# Tuning an antibody against a ParB N-terminal domain-containing protein

The target is a ParB N-terminal domain-containing protein from Bacillota: MEIQEIKIKDCIAFKDNPFKIRDTLDMELLVESIAENGVLIPIIVRKAKLNQYEVISGQRRIYACQKAGIESIPAIVEELSRDESIIMLVDANLHMMIQR

The starting antibody Fv (chains H: and L:, each numbered sequentially; target residues take no prefix): VH: QVQLVESGGGVVQPGRSLRLSCAASGFTVRIDAMHWVRQAPGKGLEWVAVIRYKESDKYYADSVKGRFTISRDNSKNTLYLQMNSLRAEDTAVYYCARQAVSYSVYVKAFDIWGQGTMVTVSS VL: DIQMTQSPSTLSASVGDRVTITCRASQSIDDDLAWYQQKPGKAPKLLIYKASNLQSGVPLRFSGSGSGTEFTLTISSLQPDDFATYYCQQYDSLWTFGQGTKVEIK

The two are predicted to dock like this:
């Protein structure tokens, strides 16, 4: 797995993502952290058509980067099918919800 | 819910100064990119300035560089435009606007606008 | 700086007509383009962003297309509420608006 810098303008939402993120105090703190420290944990994407990337993990980090005026983000480009990507997205979000 | 309200417009003579305010409610101006956009009577829209998250991260239209200063006061949740050396061509309605951010796609369009405040520069 | 040119400057149409407004950029802006609607005495309202994405709450009769230097806003069936001035805006390098297109209903 190699970490790449990709342009945020080339990222698109994973179409079947059932999780919605709202602006909250936690988002303000994330923007501040990213502006000061950068993105420390790479996002996970898969290639889509026309040099675009579907975001599997890291939607909050992309949103925060846009607010901070950051144009590139470290990413891991996975070779996943659409079904495998949905499973990874759901498992990641369920794991976080169960731990809290 | 989310609202922007401009104030501080008025009639001033050329060469004088004026400070516009834009009070935000329902969100904070601290982390959003905030803009000023103006519209001369009977004319189109003209982008004036932006301030982004970092206070040093400010950009201006060439027509106002060196004369206008964008700033914000996070404790008052308020955006400002200091306008110095005003000219007749600065006569316009001044809007403040919030730059949109989307989870779906990259965007820098303006999703929330105030109702504007009128600035008239005449002798 | 990137110049945005709209055509036509003024358009007269009847309720039910299909209306197309064109916006041309002086250089490629990829799909970094928005469309706004403005009614007299009101602030602009965002309709379309990223050339073709419809803003929440905007009627489905509005659509946008294009990339590079040529863009269109289409109203599939003009309604009385659509009497307004429409502006395109590029946000690829700084922010520049077109001069506007006034849509008048016959």
């Amino acid at each position: 797995m190699e970490i790449q810098e990709i342009k945020i303008k080339d990222c698109i939402a994973f179409k079947d993502n059932p999780f919605k993120i709202r602006d909250t105090l936690d988002m303000e703190l994330l923007v501040e952290s990213i502006a000061e420290n950068g993105v420390l944990i790479p996002i996970i994407v898969r290639k889509a058509k026309l040099n675009q990337y579907e975001v599997i993990s890291g939607q909050r980090r992309i949103y925060a980067c846009q607010k901070a005026g950051i144009e590139s983000i470290p990413a891991i480009v996975e070779e996943l099918s659409r079904d495998e990507s949905i499973i990874m997205l759901v498992d990641a979000n369920l794991h976080m919800m169960i731990q809290r | 819910q989310v609202q922007l309200v401009e104030s501080g417009g008025g009639v001033v003579q050329p060469g004088r100064s004026l400070r516009l305010s834009c009070a935000a409610s329902g969100f904070t101006v601290r982390i959003d990119a905030m803009h000023w956009v103006r519209q001369a009577p009977g004319k189109g829209l003209e982008w004036v300035a932006v301030i982004r998250y970092k206070e040093s991260d400010k950009y201006y239209a060439d027509s106002v560089k060196g004369r206008f200063t964008i700033s914000r006061d996070n404790s008052k949740n308020t955006l400002y435009l200091q306008m110095n050396s005003l000219r007749a061509e600065d006569t316009a309605v001044y809007y403040c606007a919030r730059q949109a951010v989307s989870y779906s796609v990259y965007v820098k369009a303006f999703d929330i606008w105030g109702q504007g405040t009128m600035v008239t520069v005449s002798s | 700086d990137i110049q945005m040119t709209q055509s036509p400057s003024t358009l007269s149409a009847s309720v039910g007509d299909r209306v197309t407004i064109t916006c041309r950029a002086s250089q490629s802006i990829d799909d970094d383009l928005a469309w706004y609607q403005q009614k007299p005495g009101k602030a602009p309202k965002l309709l379309i962003y990223k050339a073709s994405n419809l803003q929440s709450g905007v009627p489905l009769r509005f659509s946008g297309s294009g990339s590079g230097t040529e863009f269109t806003l289409t109203i599939s069936s003009l309604q009385p509420d659509d009497f307004a001035t429409y502006y395109c805006q590029q946000y690829d390098s700084l922010w520049t608006f077109g001069q506007g297109t006034k849509v008048e209903i016959k």

Every structure and binding outcome here is a computed prediction, with nothing measured at the bench.

## Trial 1

If we make H:I31E + H:S102Y + L:D32W, does predicted binding stay the same? No, it falls sharply, and the starting design remains the baseline. H:I31 rests against E28, V31 and K67, H:S102 makes a backbone hydrogen bond to Q66, and L:D32 pairs with K9. The variant has no reliable pose. Glutamate beside E28 may be repelled, but no mutation is isolated.

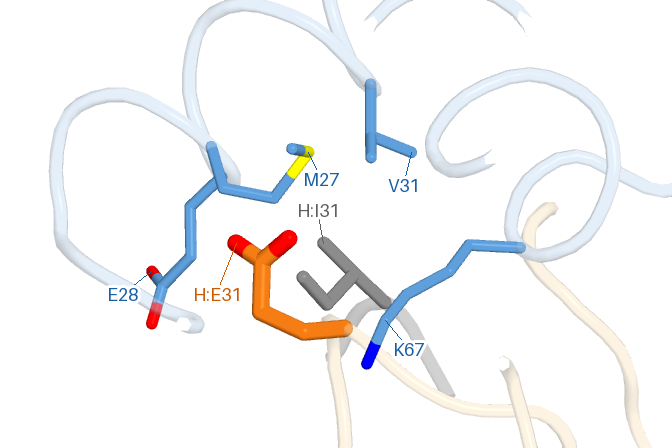
H:I31E laid onto the baseline pose near E28, V31 and K67, with the old side chain gray, the new orange and the target blue. In every panel, a dashed line is a polar contact in that particular model; a bond that most other predictions lack is treated as absent in the text.

## Trial 2

Any binding penalty from H:Y53S + H:Y106H? Yes, a penalty is predicted. H:Y53 covers V31, E32 and A35, whereas serine only grazes that helix. The lost packing probably outweighs H:H106 reaching Q66 as well as K9, and a new salt bridge from H:K108 to E71.

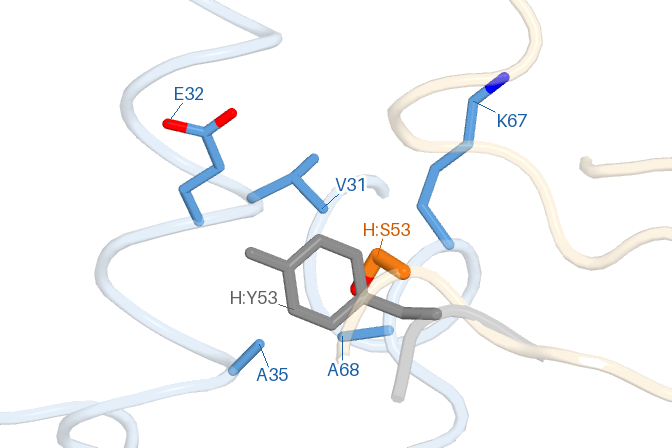
H:Y53S beside V31, E32 and A35.

## Trial 3

Does H:V101I + H:Y103F leave the target bound more firmly? No, far less firmly in the prediction. H:V101 nestles against Y63, Q66 and K67, while H:Y103 hydrogen-bonds to the I21 backbone. Isoleucine may crowd its site and phenylalanine lacks the hydroxyl, though without a dependable pose both explanations are guesses.

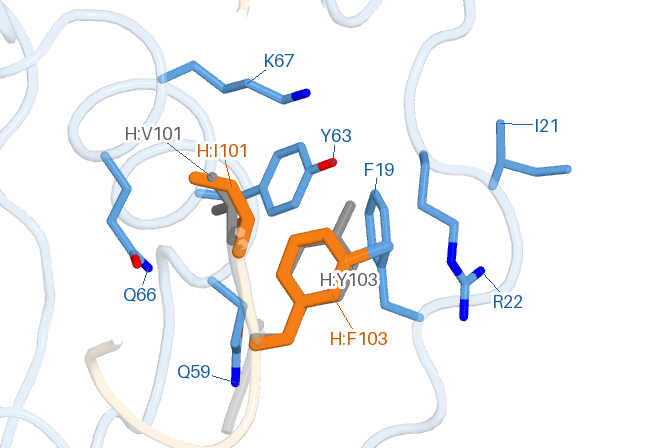
H:V101I + H:Y103F near I21, Y63, Q66 and K67.

## Trial 4

With H:Y53I + H:V101R + L:D32E as the only differences, would binding hold steady? No, it is predicted to drop steeply, and no convincing complex emerges. The mutations remove the ring lying on V31, lengthen an acid paired with K9, and put arginine near K67, where bulk and positive charge may both be unwelcome.

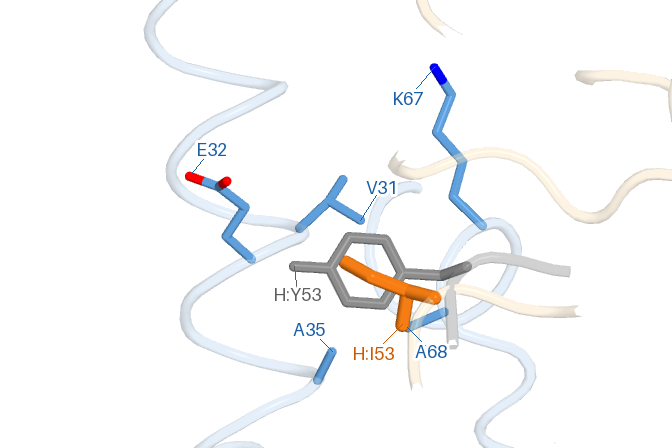
H:Y53I beside V31, E32 and A35.

## Trial 5

Is there a cost to H:T28N + H:I31L + H:Y103D? None; predicted binding improves, and this becomes the baseline. H:N28 loses threonine's hydrogen bond to E28, and H:L31 packs against E28 alone. H:D103 keeps tyrosine's contacts with I21 and Y63 and adds a backbone hydrogen bond to Q59, while L:K50 gains one to the K9 backbone. The ring is evidently dispensable, but credit belongs to the set.

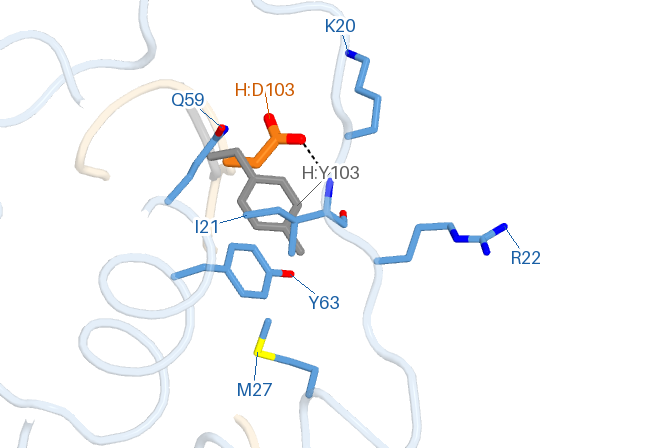
H:Y103D among I21, Q59 and Y63.

## Trial 6

Would you expect a firmer hold from H:D103V + H:Y106E? The computed hold is much weaker, with no trustworthy pose. Valine has no polar side chain to offer the I21 backbone, and glutamate removes the ring resting on I8 and K9. Either loss could matter.

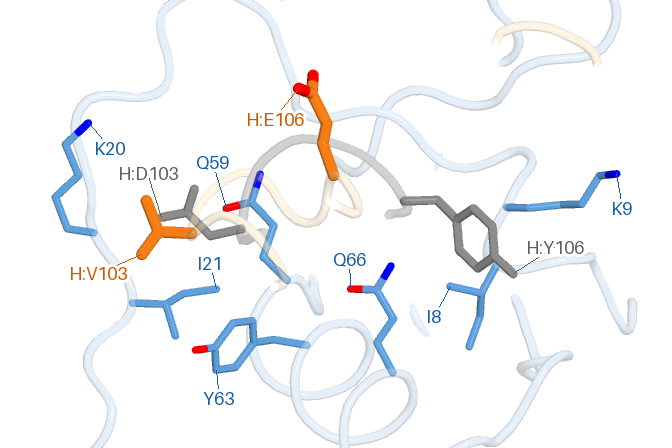
H:D103V + H:Y106E near I8, K9, I21 and Y63.

## Trial 7

If H:S102E is the only change, is binding unchanged? No, predicted binding decreases. The backbone hydrogen bond to Q66 survives, and H:R52 even gains packing and a hydrogen bond at G69. The contacts do not explain this loss.

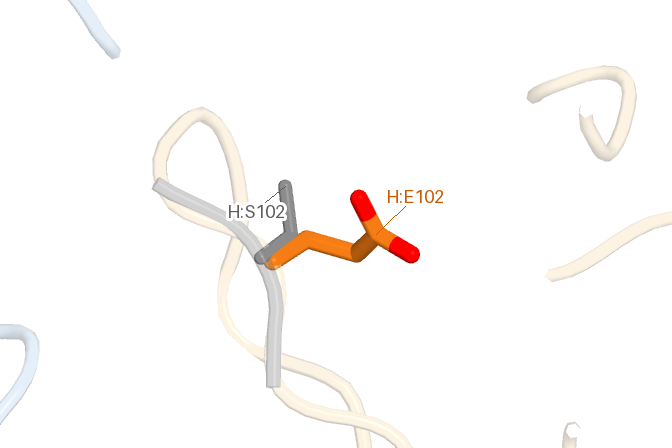
H:S102E, with no target residue close enough to draw.

## Trial 8

Any penalty from H:R30L + H:L31D + H:D103H? Yes, a large predicted one, and the pose becomes uncertain. Leucine cannot replace the salt bridges from H:R30 to E28 and E32, and H:D31 brings negative charge to that same acidic patch, a plausible mismatch. Histidine may also disturb the bond to I21.

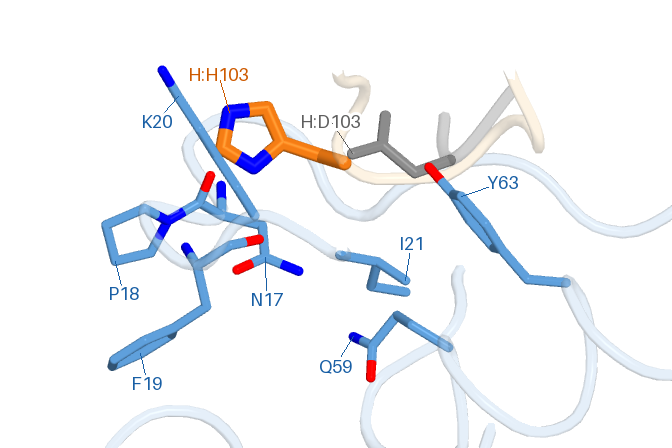
H:D103H near I21, Q59 and Y63.

## Trial 9

Is the target held more firmly after H:R52Y + H:V101T? Yes, more firmly in the model, and both mutations join the baseline. Where H:R52 only brushes G69 and E71, tyrosine lies against A68 and G69. Threonine, close to valine in size, keeps the contacts with Y63, Q66 and K67.

Elsewhere, H:L31 gains D23 and V31 and H:N28 hydrogen-bonds to E28, while H:R30 loses its bridge to E28 and H:K54 its packing on A35. The new ring is a plausible contributor, though this trial cannot separate the pair.

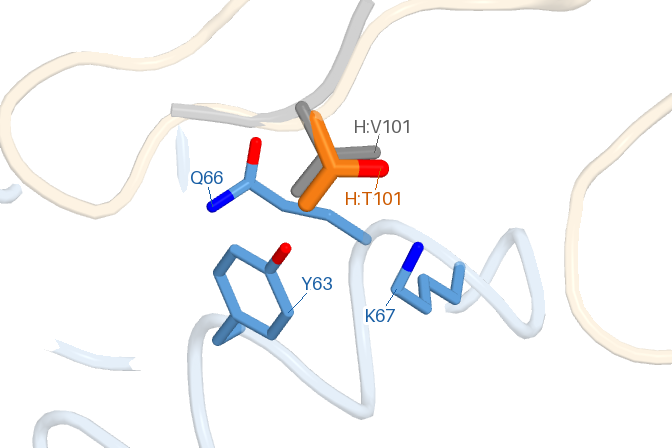
H:V101T against Y63, Q66 and K67.

## Trial 10

Would H:Y52F + H:Q99P + H:D103G leave binding where it is? No, predicted binding drops greatly, with no settled pose. Phenylalanine keeps a ring for A68 and G69, but glycine removes the side chain lying against I21 and Y63. H:Q99 hardly reaches Q66, so any harm from proline may come through loop shape.

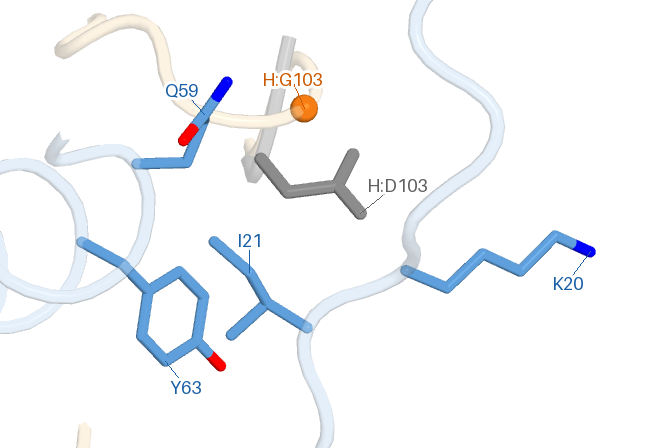
H:D103G near I21, Q59 and Y63.

## Trial 11

Do we pay anything for L:D32V? Nothing; it brings a predicted bonus and enters the baseline. Valine gives up a salt bridge and only skims K9, while L:D30 now sits near the like-charged D10. These contacts do not account for the gain. Perhaps K9, already paired with L:D30 and L:D92, has little use for a third acid.

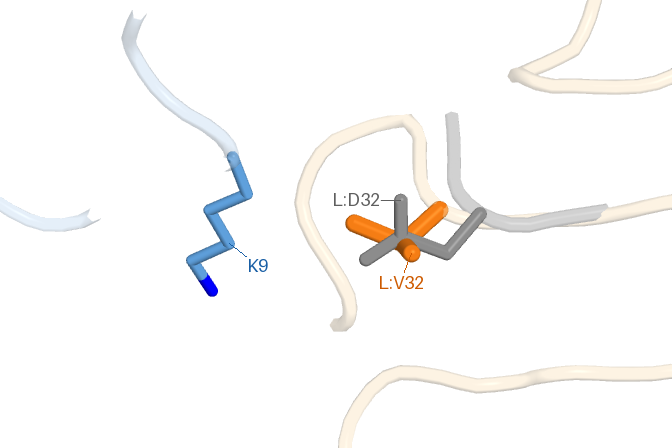
L:D32V beside K9.

## Trial 12

Does H:Y53T + H:K54T + L:D30T tighten the grip? No, the modelled grip loosens. H:T53 keeps V31 but loses E32, position H:54 stays marginal, and L:T30 forfeits a salt bridge to K9. H:L31 also loses D23, V31 and K67. Together these losses seem to outweigh a bridge gained between H:R30 and E32 and the removal of an acid near D10.

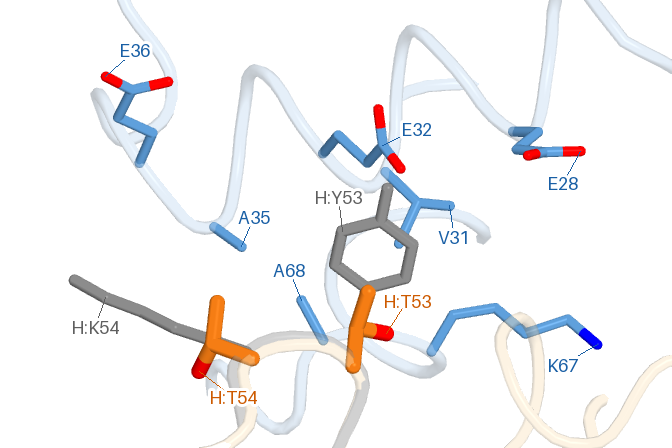
H:Y53T + H:K54T near V31, E32, A35 and E36.

## Trial 13

If H:Y52N is the sole difference, does binding remain the same? No, it is predicted to fall sharply. Tyrosine's packing on A68 and G69 gives way to no lasting contact, and H:L31 slips from D23, V31 and K67. This isolated mutation suggests that the ring both supplies contact and helps seat the neighboring loop.

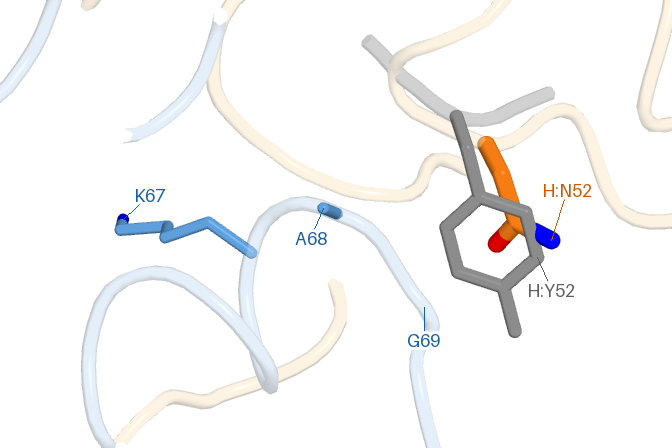
H:Y52N beside K67, A68 and G69.

## Trial 14

Is there a binding cost to H:L31K + H:Y52D? Yes, a heavy one is predicted, and the variant cannot be placed reliably. Both mutations put charges where uncharged side chains pack, against V31 and its neighbors and against A68 and G69. Stripping water from those charges is probably expensive.

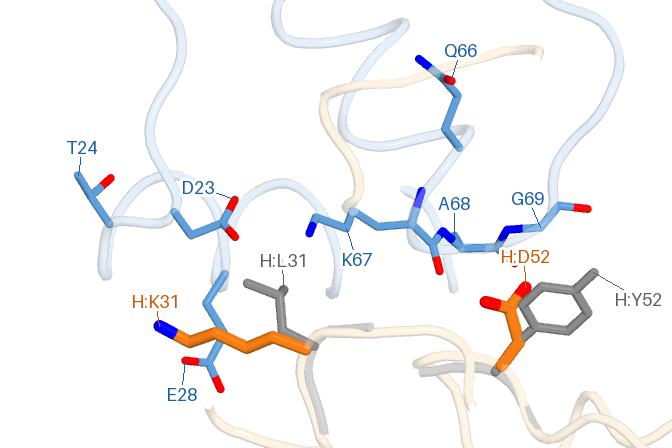
H:L31K + H:Y52D laid onto the baseline pose near D23, E28, A68 and G69.

## Trial 15

Might H:S102I + H:S104D + H:V107L bind the target more firmly? No, less firmly by prediction. H:D104 makes fuller contact with A13, and H:L107 gains a backbone hydrogen bond to Q66. However, H:I102 loses its own bond to Q66 and H:T101 stops packing there, so the rearrangement around Q66 may be a poor trade.

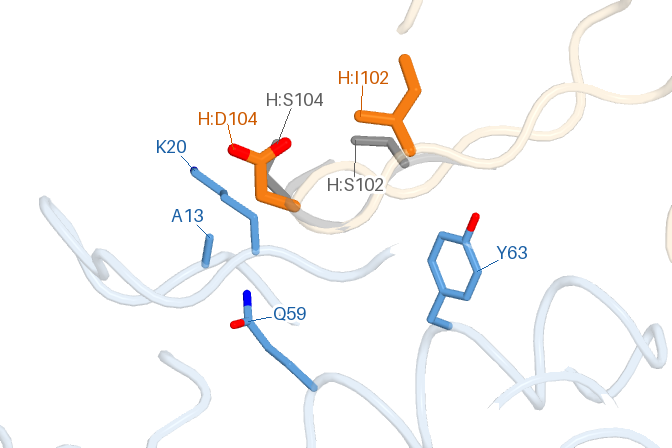
H:S102I + H:S104D near A13, K20, Q59 and Y63.

## Trial 16

Would binding be the same with H:Y52R + H:Y106E + L:V32D? No, computed binding is far weaker, with no credible pose. Two mutations restore starting residues, removing the ring on A68 and G69 and returning an acid beside K9. The third replaces H:Y106, which lies on I8 and K9 and hydrogen-bonds to E71, an acid that could repel glutamate.

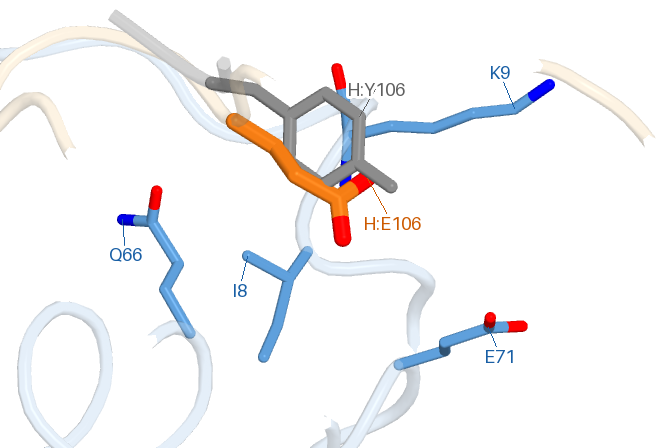
H:Y106E near I8, K9, Q66 and E71.

## What does this target want?

The best design comes from trial 11 and carries H:T28N + H:I31L + H:R52Y + H:V101T + H:Y103D + L:D32V. It has a confidently modelled interface and is predicted to bind far better than the start.

Its sequence: VH: QVQLVESGGGVVQPGRSLRLSCAASGFNVRLDAMHWVRQAPGKGLEWVAVIYYKESDKYYADSVKGRFTISRDNSKNTLYLQMNSLRAEDTAVYYCARQATSDSVYVKAFDIWGQGTMVTVSS VL: DIQMTQSPSTLSASVGDRVTITCRASQSIDDVLAWYQQKPGKAPKLLIYKASNLQSGVPLRFSGSGSGTEFTLTISSLQPDDFATYYCQQYDSLWTFGQGTKVEIK

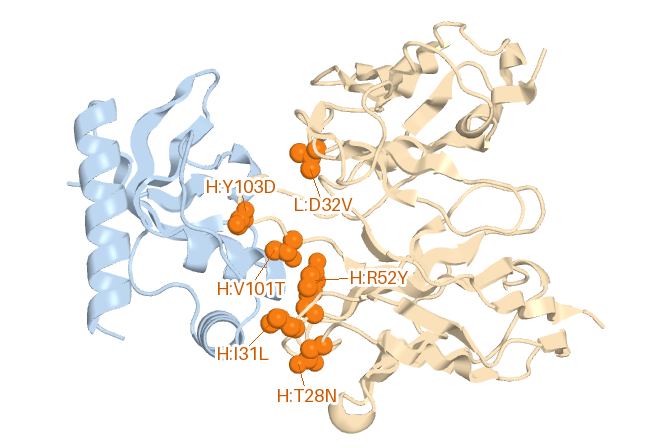
The final complex, with the target pale blue, the binder pale orange and side chains that differ from the start as orange spheres.

Single mutations give the clearest advice: the predictions favor tyrosine over asparagine at H:52 against A68 and G69, serine over glutamate at H:102 beside Q66, and valine over aspartate at L:32.

Combined mutations give more tentative guidance. The predictions favor an aliphatic side chain at H:31 and tyrosine at H:53 around V31, a compact residue at H:101 against Y63, Q66 and K67, a hydrogen-bonding partner for the I21 backbone such as aspartate at H:103, and tyrosine at H:106 over I8 and K9. Complementary charges surround this core in the best model: H:R30 with E28, H:D32 with K67, H:K108 with E71, and L:D30 and L:D92 with K9.

The predictions disfavor designs that put a charge at H:31, enlarge H:101, or give up the tyrosines at H:52, H:53 or H:106.